Q: What is the target?

A: A phage gp6-like head-tail connector protein from the Rhizobium/Agrobacterium group, possibly just one domain of it.

Q: And the site?

A: A face made largely of strands, bordered by loops and a short helical stretch. The binder is a nanobody, numbered sequentially along its chain. All structures and changes in binding here are computed, not measured.

Q: Here is the target: MLVPKRIVAPAASILTLSEIKEHLRIEEDDDAENDLLQALIAVAETYLDGYSGVLGRCMITQTWRYSLYGWPSCRLDLPFPDVSSVIVRYRDDDDVEQILPESQYQVLEGACGSFVRWFDSFSGPSLYDRGDAVQVDMVCGYGDTAAEVPANIIHAAKLMIGAWYENRENIVISNLISQLPISVSAQALLATVRRVGV

And the starting nanobody: QVQLVESGGALVQPGGSLRLSCAASGFRFSLSFFRWYRQAPGKEREWVAGMLIALDLTSYEDSVKGRFTISRDDARNTVYLQMNSLKPEDTAVYYCNVRRSPEYWGQGTQVTVSS

Predicted complex (target, then binder):
């Protein structure tokens, strides 16, 4: 299995400049540090969200793709819980892209995330000889807007941005995630929503 | 607010045709995978067809393949189901579906095929 890739980004950010300025007690019309604040919001999103994020979940609705070399012989475990939609695409013998009928599988929830169960009648179509012959697209997230993201995630993001903002003189943008401290308070908030096994 | 509104259900004779519509709003139409489901009285809801808008790819349940066709109108954010050669066993309430987080359904439109 190849590492999943995000193919549709969230339509919105988890925080606005106005919301983060309010948290940091920066005046709404003080635009001196807007670029920094936008960068810090993006860093918080990168740290929390998606396959590489510490939550092991998606925040705002987004789509990820698994690429497979062939049909799995057993169920297919997905890297996220609460996957709302699974679209199975494949390349047939003529290297033509096809969508597998959804009557051939079901999406179920396991202890460590969602998984795809193939019905007993399933017989995988013939595949073109390529490393990504089967592509599984997964729609995941709490919803289309920041309002649907659990409040403890939003507050943890604000705490992280606050700590980074207070230490902004020491921030190297290209390495922010690996070098930034995460407070015990933020870690405690995130622990309540993390996917089991991450 | 995600909304899906089905229309076009009617009473038709066997061998007739209908076109169902699913008008969508409140989400990115071009990035969506639309599904048609149907539910006959006393039966489980079953998948009929799906369309991935971005790639213009469709799939169909075996019993409707060749008779039903999904299409779209991007300007109206609408997906259609053209149903030809209708049979009594196609009688059902037809639902439009998208699966975002959460899953969204229309209210359904009744199709009745009888002589």
């Amino acid at each position: 299995m190849l590492v999943p890739k995000r193919i549709v980004a969230p339509a919105a950010s988890i925080l606005t400049l106005s919301e983060i300025k309010e948290h940091l007690r920066i005046e709404e019309d003080d635009d001196a540090e807007n670029d920094l604040l936008q960068a810090l919001i993006a860093v918080a999103e990168t740290y929390l969200d998606g396959y590489s994020g510490v939550l092991g979940r998606c925040m705002i609705t987004q789509t990820w793709r698994y690429s497979l070399y062939g049909w799995p012989s057993c169920r297919l475990d997905l890297p996220f819980p609460d996957v709302s939609s699974v679209i199975v695409r494949y390349r047939d013998d003529d290297d033509v892209e096809q969508i597998l009928p959804e009557s051939q599988y079901q999406v179920l929830e396991g202890a460590c995330g969602s998984f795809v169960r193939w019905f007993d009648s399933f017989s995988g179509p013939s595949l073109y000889d390529r490393g990504d012959a089967v592509q599984v697209d997964m729609v995941c997230g709490y919803g289309d807007t920041a309002a649907e993201v659990p409040a403890n995630i939003i507050h943890a993001a604000k705490l992280m941005i606050g700590a980074w903002y207070e230490n902004r003189e020491n921030i190297v943008i290209s390495n922010l995630i690996s070098q930034l401290p995460i407070s015990v308070s933020a870690q405690a908030l995130l622990a309540t929503v993390r996917r089991v096994g991450v | 607010q995600v909304q899906l509104v089905e229309s076009g259900g009617a009473l038709v004779q066997p061998g007739g045709s209908l076109r169902l519509s699913c008008a969508a709003s409140g989400f990115r139409f071009s990035l969506s995978f639309f599904r048609w489901y149907r539910q006959a009285p006393g039966k489980e809801r079953e998948w009929v067809a799906g369309m991935l808008i971005a790639l213009d790819l469709t799939s169909y349940e075996d019993s409707v393949k060749g008779r039903f066709t999904i299409s779209r109108d991007d300007a109206r954010n609408t997906v259609y189901l053209q149903m030809n050669s209708l049979k009594p066993e196609d009688t059902a309430v037809y639902y439009c579906n998208v699966r975002r987080s959460p899953e969204y359904w229309g209210q359904g439109t009744q199709v009745t095929v009888s002589s």

Should I worry that F33Q with S59G might wreck binding?

A: Yes, binding is predicted to worsen greatly. The binder's F33, in CDR1, rests against target I87, I99 and E102, and S59 in CDR2 touches I99. The candidate has no reliable pose. Losing an oily ring and a small side chain beside isoleucines could each contribute.

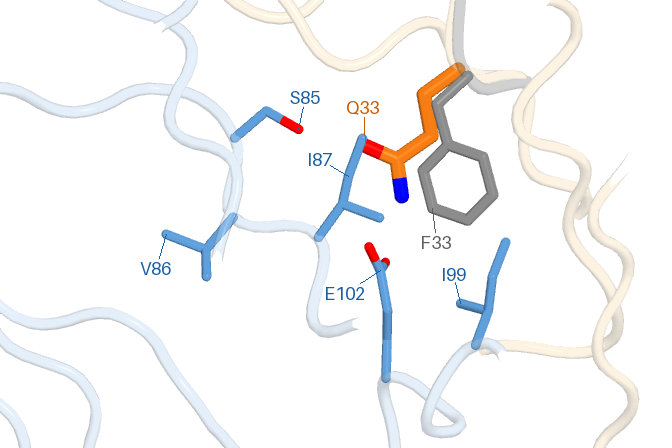
F33Q laid onto the earlier pose near target I87, I99 and E102, with the old side chain gray, the new orange and target residues blue. The close-ups each come from a single predicted structure, whose polar contacts are dashed; the text goes by what most predictions agree on, which may be fewer bonds.

Q: What is the consequence of R28E?

A: Decline, as predicted. R28 in CDR1 hydrogen-bonds to the backbone of target A9 and lies against A11. Glutamate cannot donate that bond, which may matter here, though the candidate's placement is too uncertain to tell.

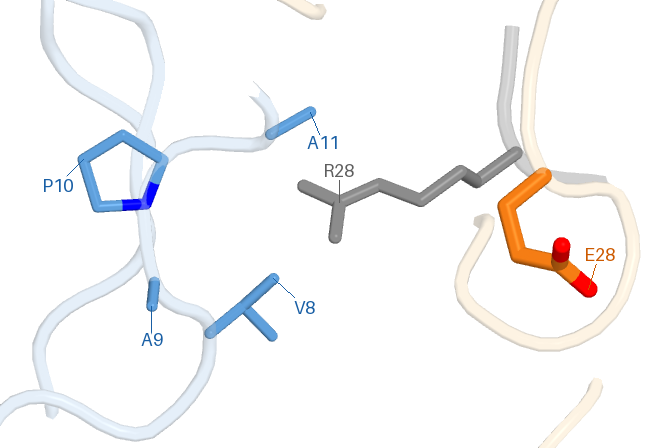
R28E beside target A9, P10 and A11.

Q: Does F33M make the binder stickier?

A: Yes, predicted stickier, and it becomes the working design. M33 settles against target S85 and I87, and the pose shifts. Binder R28 trades its A9 bond for a backbone bond to target D144, and L31 reaches T61, while L52 leaves I99 and L55 leaves R89. Flexible methionine may allow a better seating than the rigid ring.

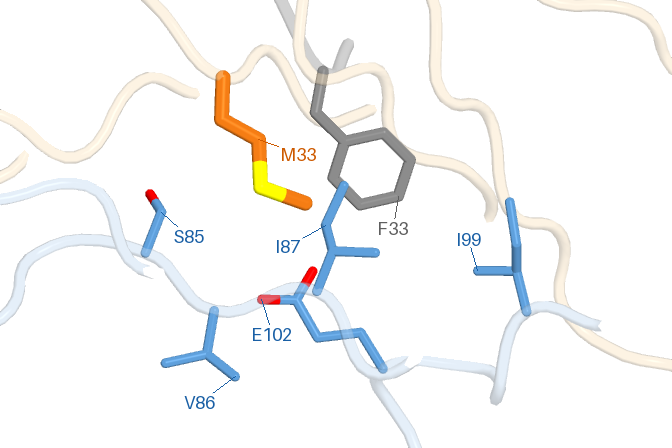
F33M among target S85, I87, I99 and E102.

Q: What do L31W and A54I do to the strength of the complex?

A: They are predicted to weaken it sharply. L31 in CDR1 touches target T61, and A54 in CDR2 touches V8. With both enlarged, no dependable pose emerges, perhaps because one or both crowd the surface.

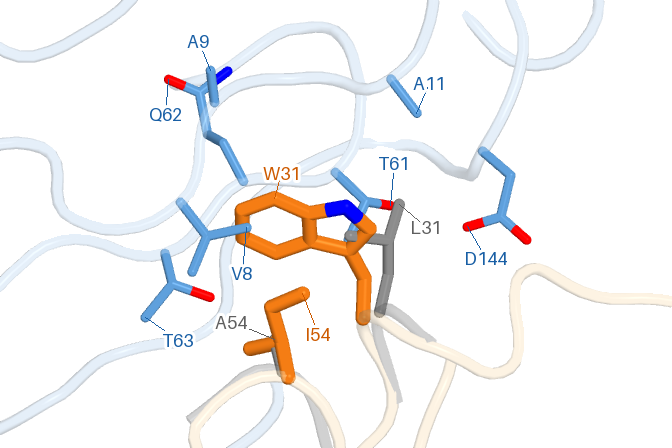
L31W and A54I laid onto the earlier pose near target V8 and T61.

Q: Does F27H lose affinity?

A: Yes, a loss is predicted. F27 in CDR1 only grazes target D144. Histidine adds a hydrogen bond to target E148, and M33 reaches E102, but neighboring R28 loses its hold on A11 and D144. The new bond apparently fails to repay that disturbance.

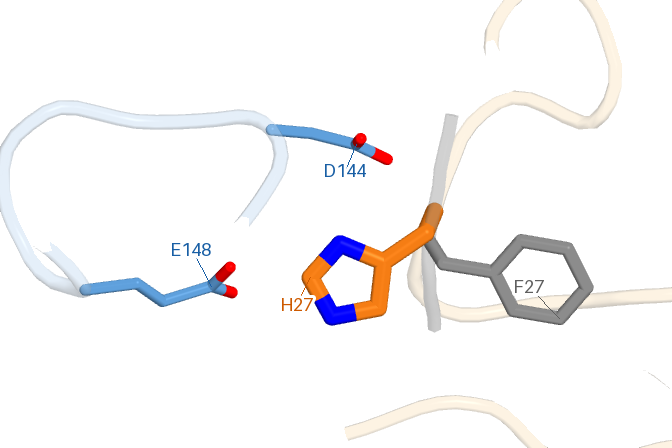
F27H near target D144 and E148.

Q: Is R99Y with R100F cause for concern?

A: Yes, predicted binding is far worse. In CDR3, R99 lies against target S84 and R100 forms a salt bridge with D144. The aromatic pair yields no trustworthy pose. Removing positive charge near an acidic partner is a plausible cause, but the swaps' effects are entangled.

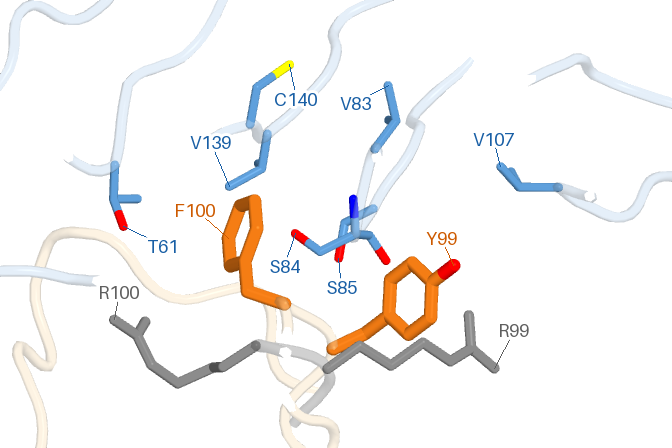
R99Y and R100F laid onto the earlier pose near target T61, S84 and V139.

Q: How would you sum up L55V with T58F?

A: No real predicted change, so neither is kept. In CDR2, L55 touches target I7, V8 and D137, whereas shorter valine keeps only I7. Position 58 skims I99 as threonine, and I87 and I99 as phenylalanine. Both swaps may be tolerated, or they may offset each other.

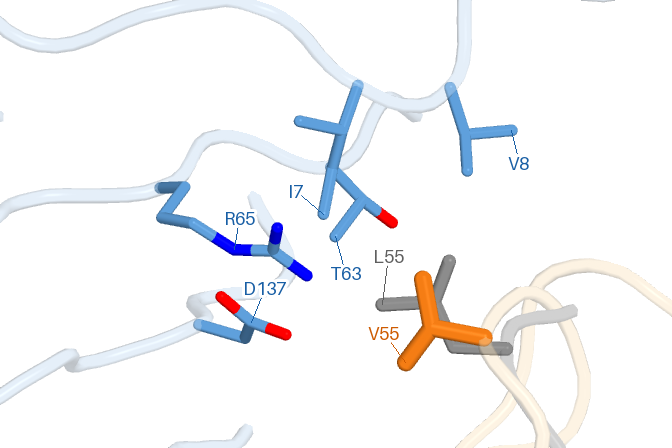
L55V near target I7, V8 and D137.

Q: Is the binder stickier with R100Y alone?

A: No, it is predicted to be much less sticky. Tyrosine lies against target T61 and D144 but cannot form the salt bridge. The pose shifts: R28 leaves D144 for A9 and L31 leaves T61, while M33 gains I99 and L55 regains R89. This suggests that packing cannot substitute for positive charge at binder position 100.

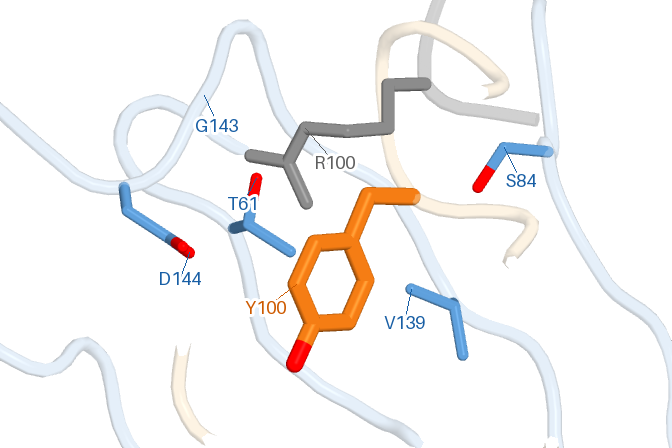
R100Y beside target T61 and D144.

Q: What happens to the complex with L55M and R99D?

A: It is predicted to be far weaker, with no settled pose. The binder's L55 contacts with I7, V8 and D137 and its R99 contact with S84 are both at stake. Aspartate brings negative charge near target E102, a likely suspect, though methionine is not cleared.

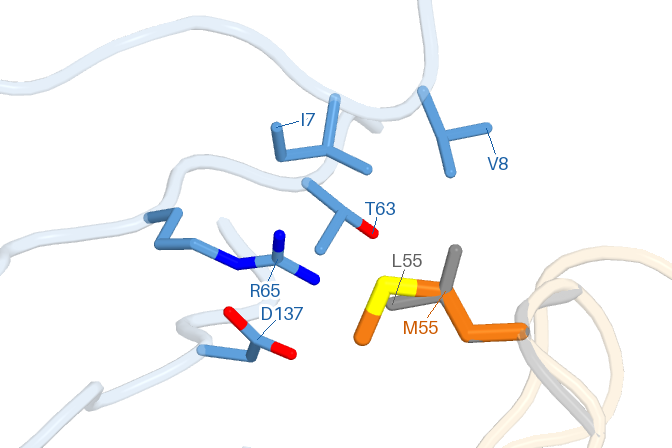
L55M laid onto the earlier pose near target I7, V8 and D137.

Q: Do L52Q and T58A cost affinity?

A: Yes, the predicted loss is large. In CDR2, L52 sits against target I87, while T58 hardly reaches I99. The candidate cannot be placed with confidence. A polar amide may suit that isoleucine poorly, but the swaps are not separated.

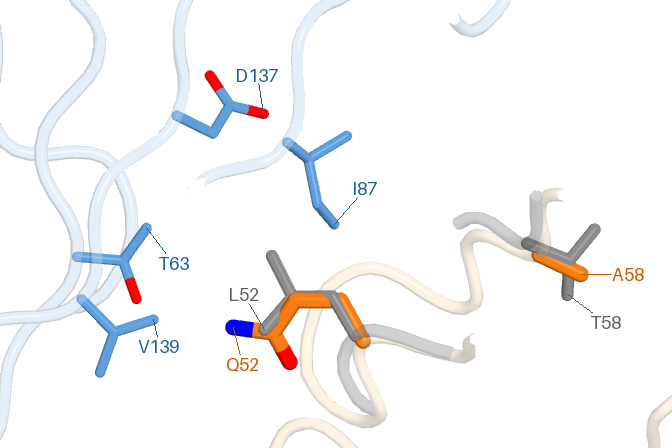
L52Q and T58A with target I87, D137 and V139.

Q: Could L52I with R99K damage binding?

A: Yes, severely, by prediction. Both swaps preserve chemical class, yet no convincing pose remains. Binder L52 against target I87, or R99 against S84, may depend on exact shape or reach. The contacts do not say which.

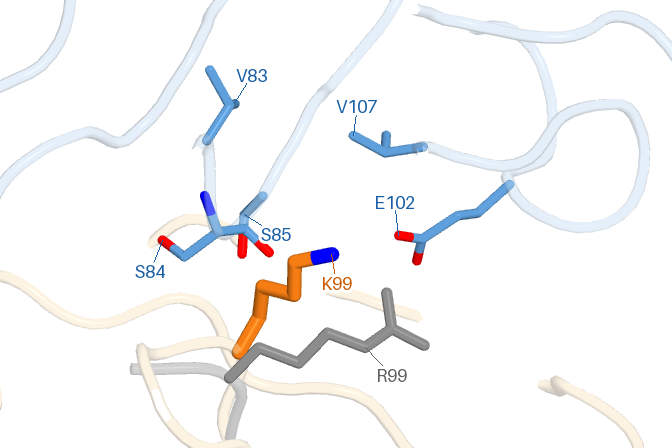
R99K laid onto the earlier pose near target S84, S85 and E102.

Q: Briefly, what follows from R35T with L57I?

A: A steep predicted decline. R35 in CDR1 hydrogen-bonds to target S85 and forms a salt bridge with E102, while L57 in CDR2 touches I87, R89 and I99. The pose becomes unreliable. Threonine lacks arginine's reach and charge, though isoleucine's different branching could also hurt.

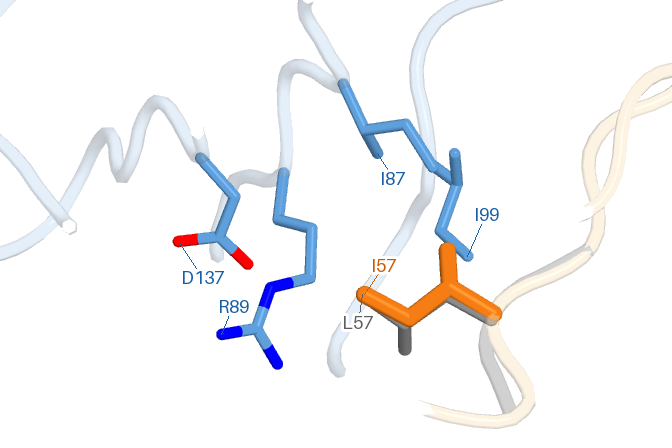
L57I laid onto the earlier pose near target I87, R89 and I99.

Q: Do R28D and L31R make it stickier?

A: Yes, far stickier in the prediction, and both enter the working design. Binder R31 exchanges leucine's T61 contact for V8, A11 and a hydrogen bond to the A9 backbone. D28 gives up A11 but keeps the backbone bond to target D144, despite their like charges. Arginine seems to assume the role it originally had at 28, which might explain why an acid is accepted there now. Neither swap can take sole credit.

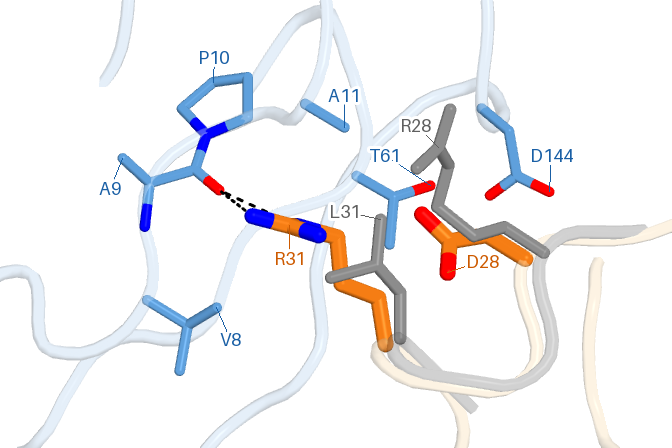
L31R and R28D near target V8, A9, A11 and D144.

Q: What does R35F do to the complex's strength?

A: It is predicted to weaken it drastically, leaving no credible pose. Phenylalanine can neither bond to target S85 nor pair with E102. As a lone swap, it supports the inference that binder R35 is a polar anchor.

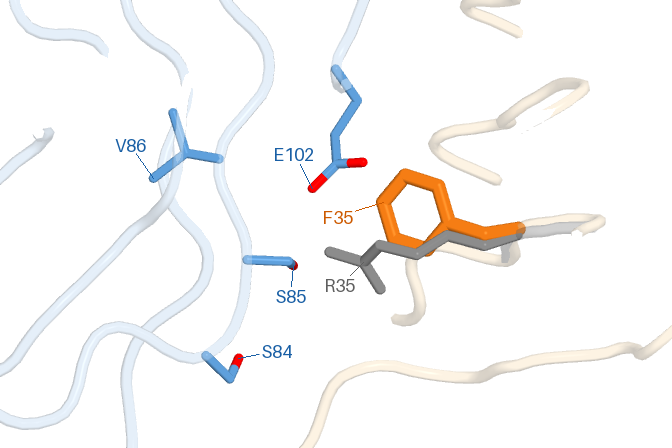
R35F near target S85 and E102.

Q: Is affinity lost with T58K and R100K?

A: No, a gain is predicted, and the working design takes both. Binder K100 preserves the salt bridge to target D144, while K58 only brushes I99. R31 adds T61, and D28's charge no longer sits close to D144. Eased repulsion may help, though which lysine is responsible is unclear.

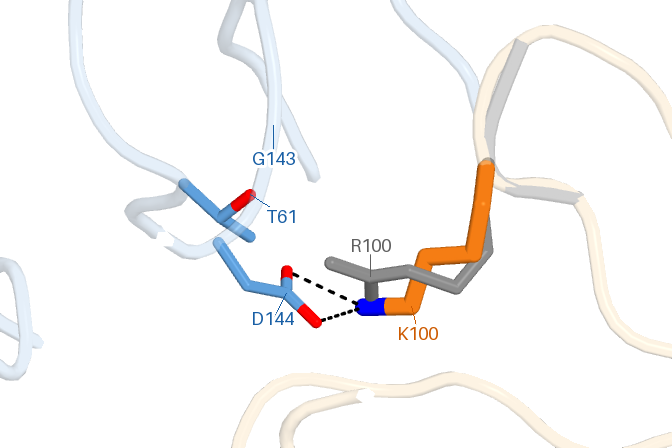
R100K near target T61 and D144.

Q: Should I worry about M33L?

A: Yes, binding is predicted to worsen. Leucine touches target S85 and I87 just as methionine does, but binder framework residue W47 loses its hydrogen bond to E102, and L55 loses D137. The branched side chain may subtly alter the seating.

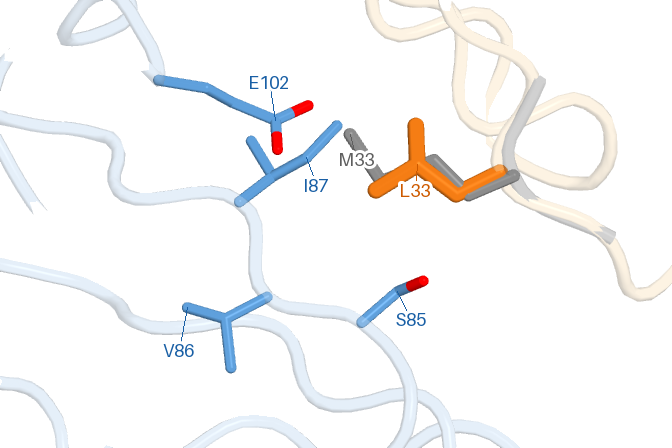
M33L beside target S85, I87 and E102.

Q: What is the effect of S30R with E103D?

A: None of note is predicted, and neither is kept. Binder S30 in CDR1 and E103 in CDR3 have no steady target contact. R30 merely grazes V8, and D103 stays uninvolved. R31 loses T61 and L57 loses I99, at little apparent cost.

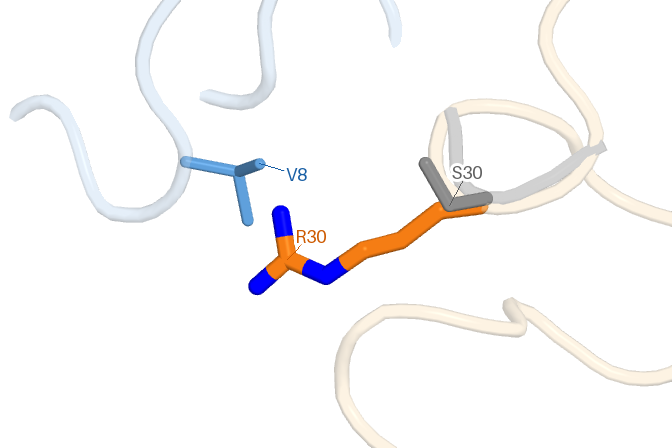
S30R near target V8.

Q: Which design comes out best overall?

A: The one carrying R28D, L31R, F33M, T58K and R100K. It has a confidently modelled interface and far better predicted binding than the start.

Its sequence is: QVQLVESGGALVQPGGSLRLSCAASGFDFSRSMFRWYRQAPGKEREWVAGMLIALDLKSYEDSVKGRFTISRDDARNTVYLQMNSLKPEDTAVYYCNVRKSPEYWGQGTQVTVSS

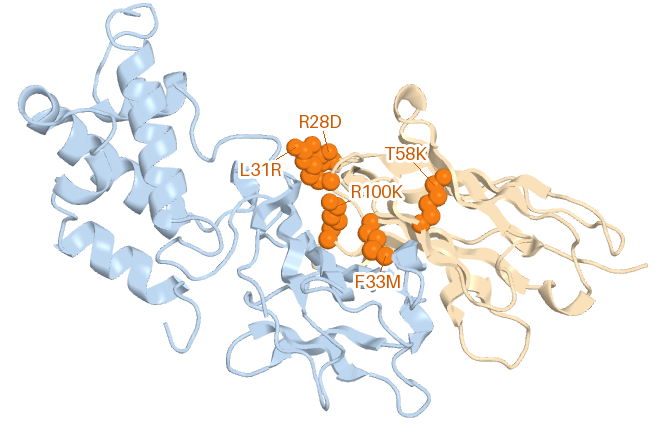
The final complex, target pale blue and binder pale orange, with side chains that differ from the start as orange spheres.

Q: So what does this target want from a binder?

A: The predictions favor positive charges facing its acids: binder R35 and R99 at target E102, and lysine or arginine at 100 facing D144. They favor R31 reaching the A9 backbone, in combination with D28, whose backbone bonds to D144.

Along the strands, they favor methionine over phenylalanine or leucine at 33, against target S85 and I87. The binder's L52 and L57 cover I87, A54 and L55 meet V8, and framework W47 and E61 hydrogen-bond to E102 and S103. Binder positions 30, 58 and 103 look more permissive.

They disfavor aromatics at 35 or 100 and histidine at 27. Replacing R99 or L52, or adding bulk at 31 and 54 together, also looks risky, although that evidence comes only from paired swaps.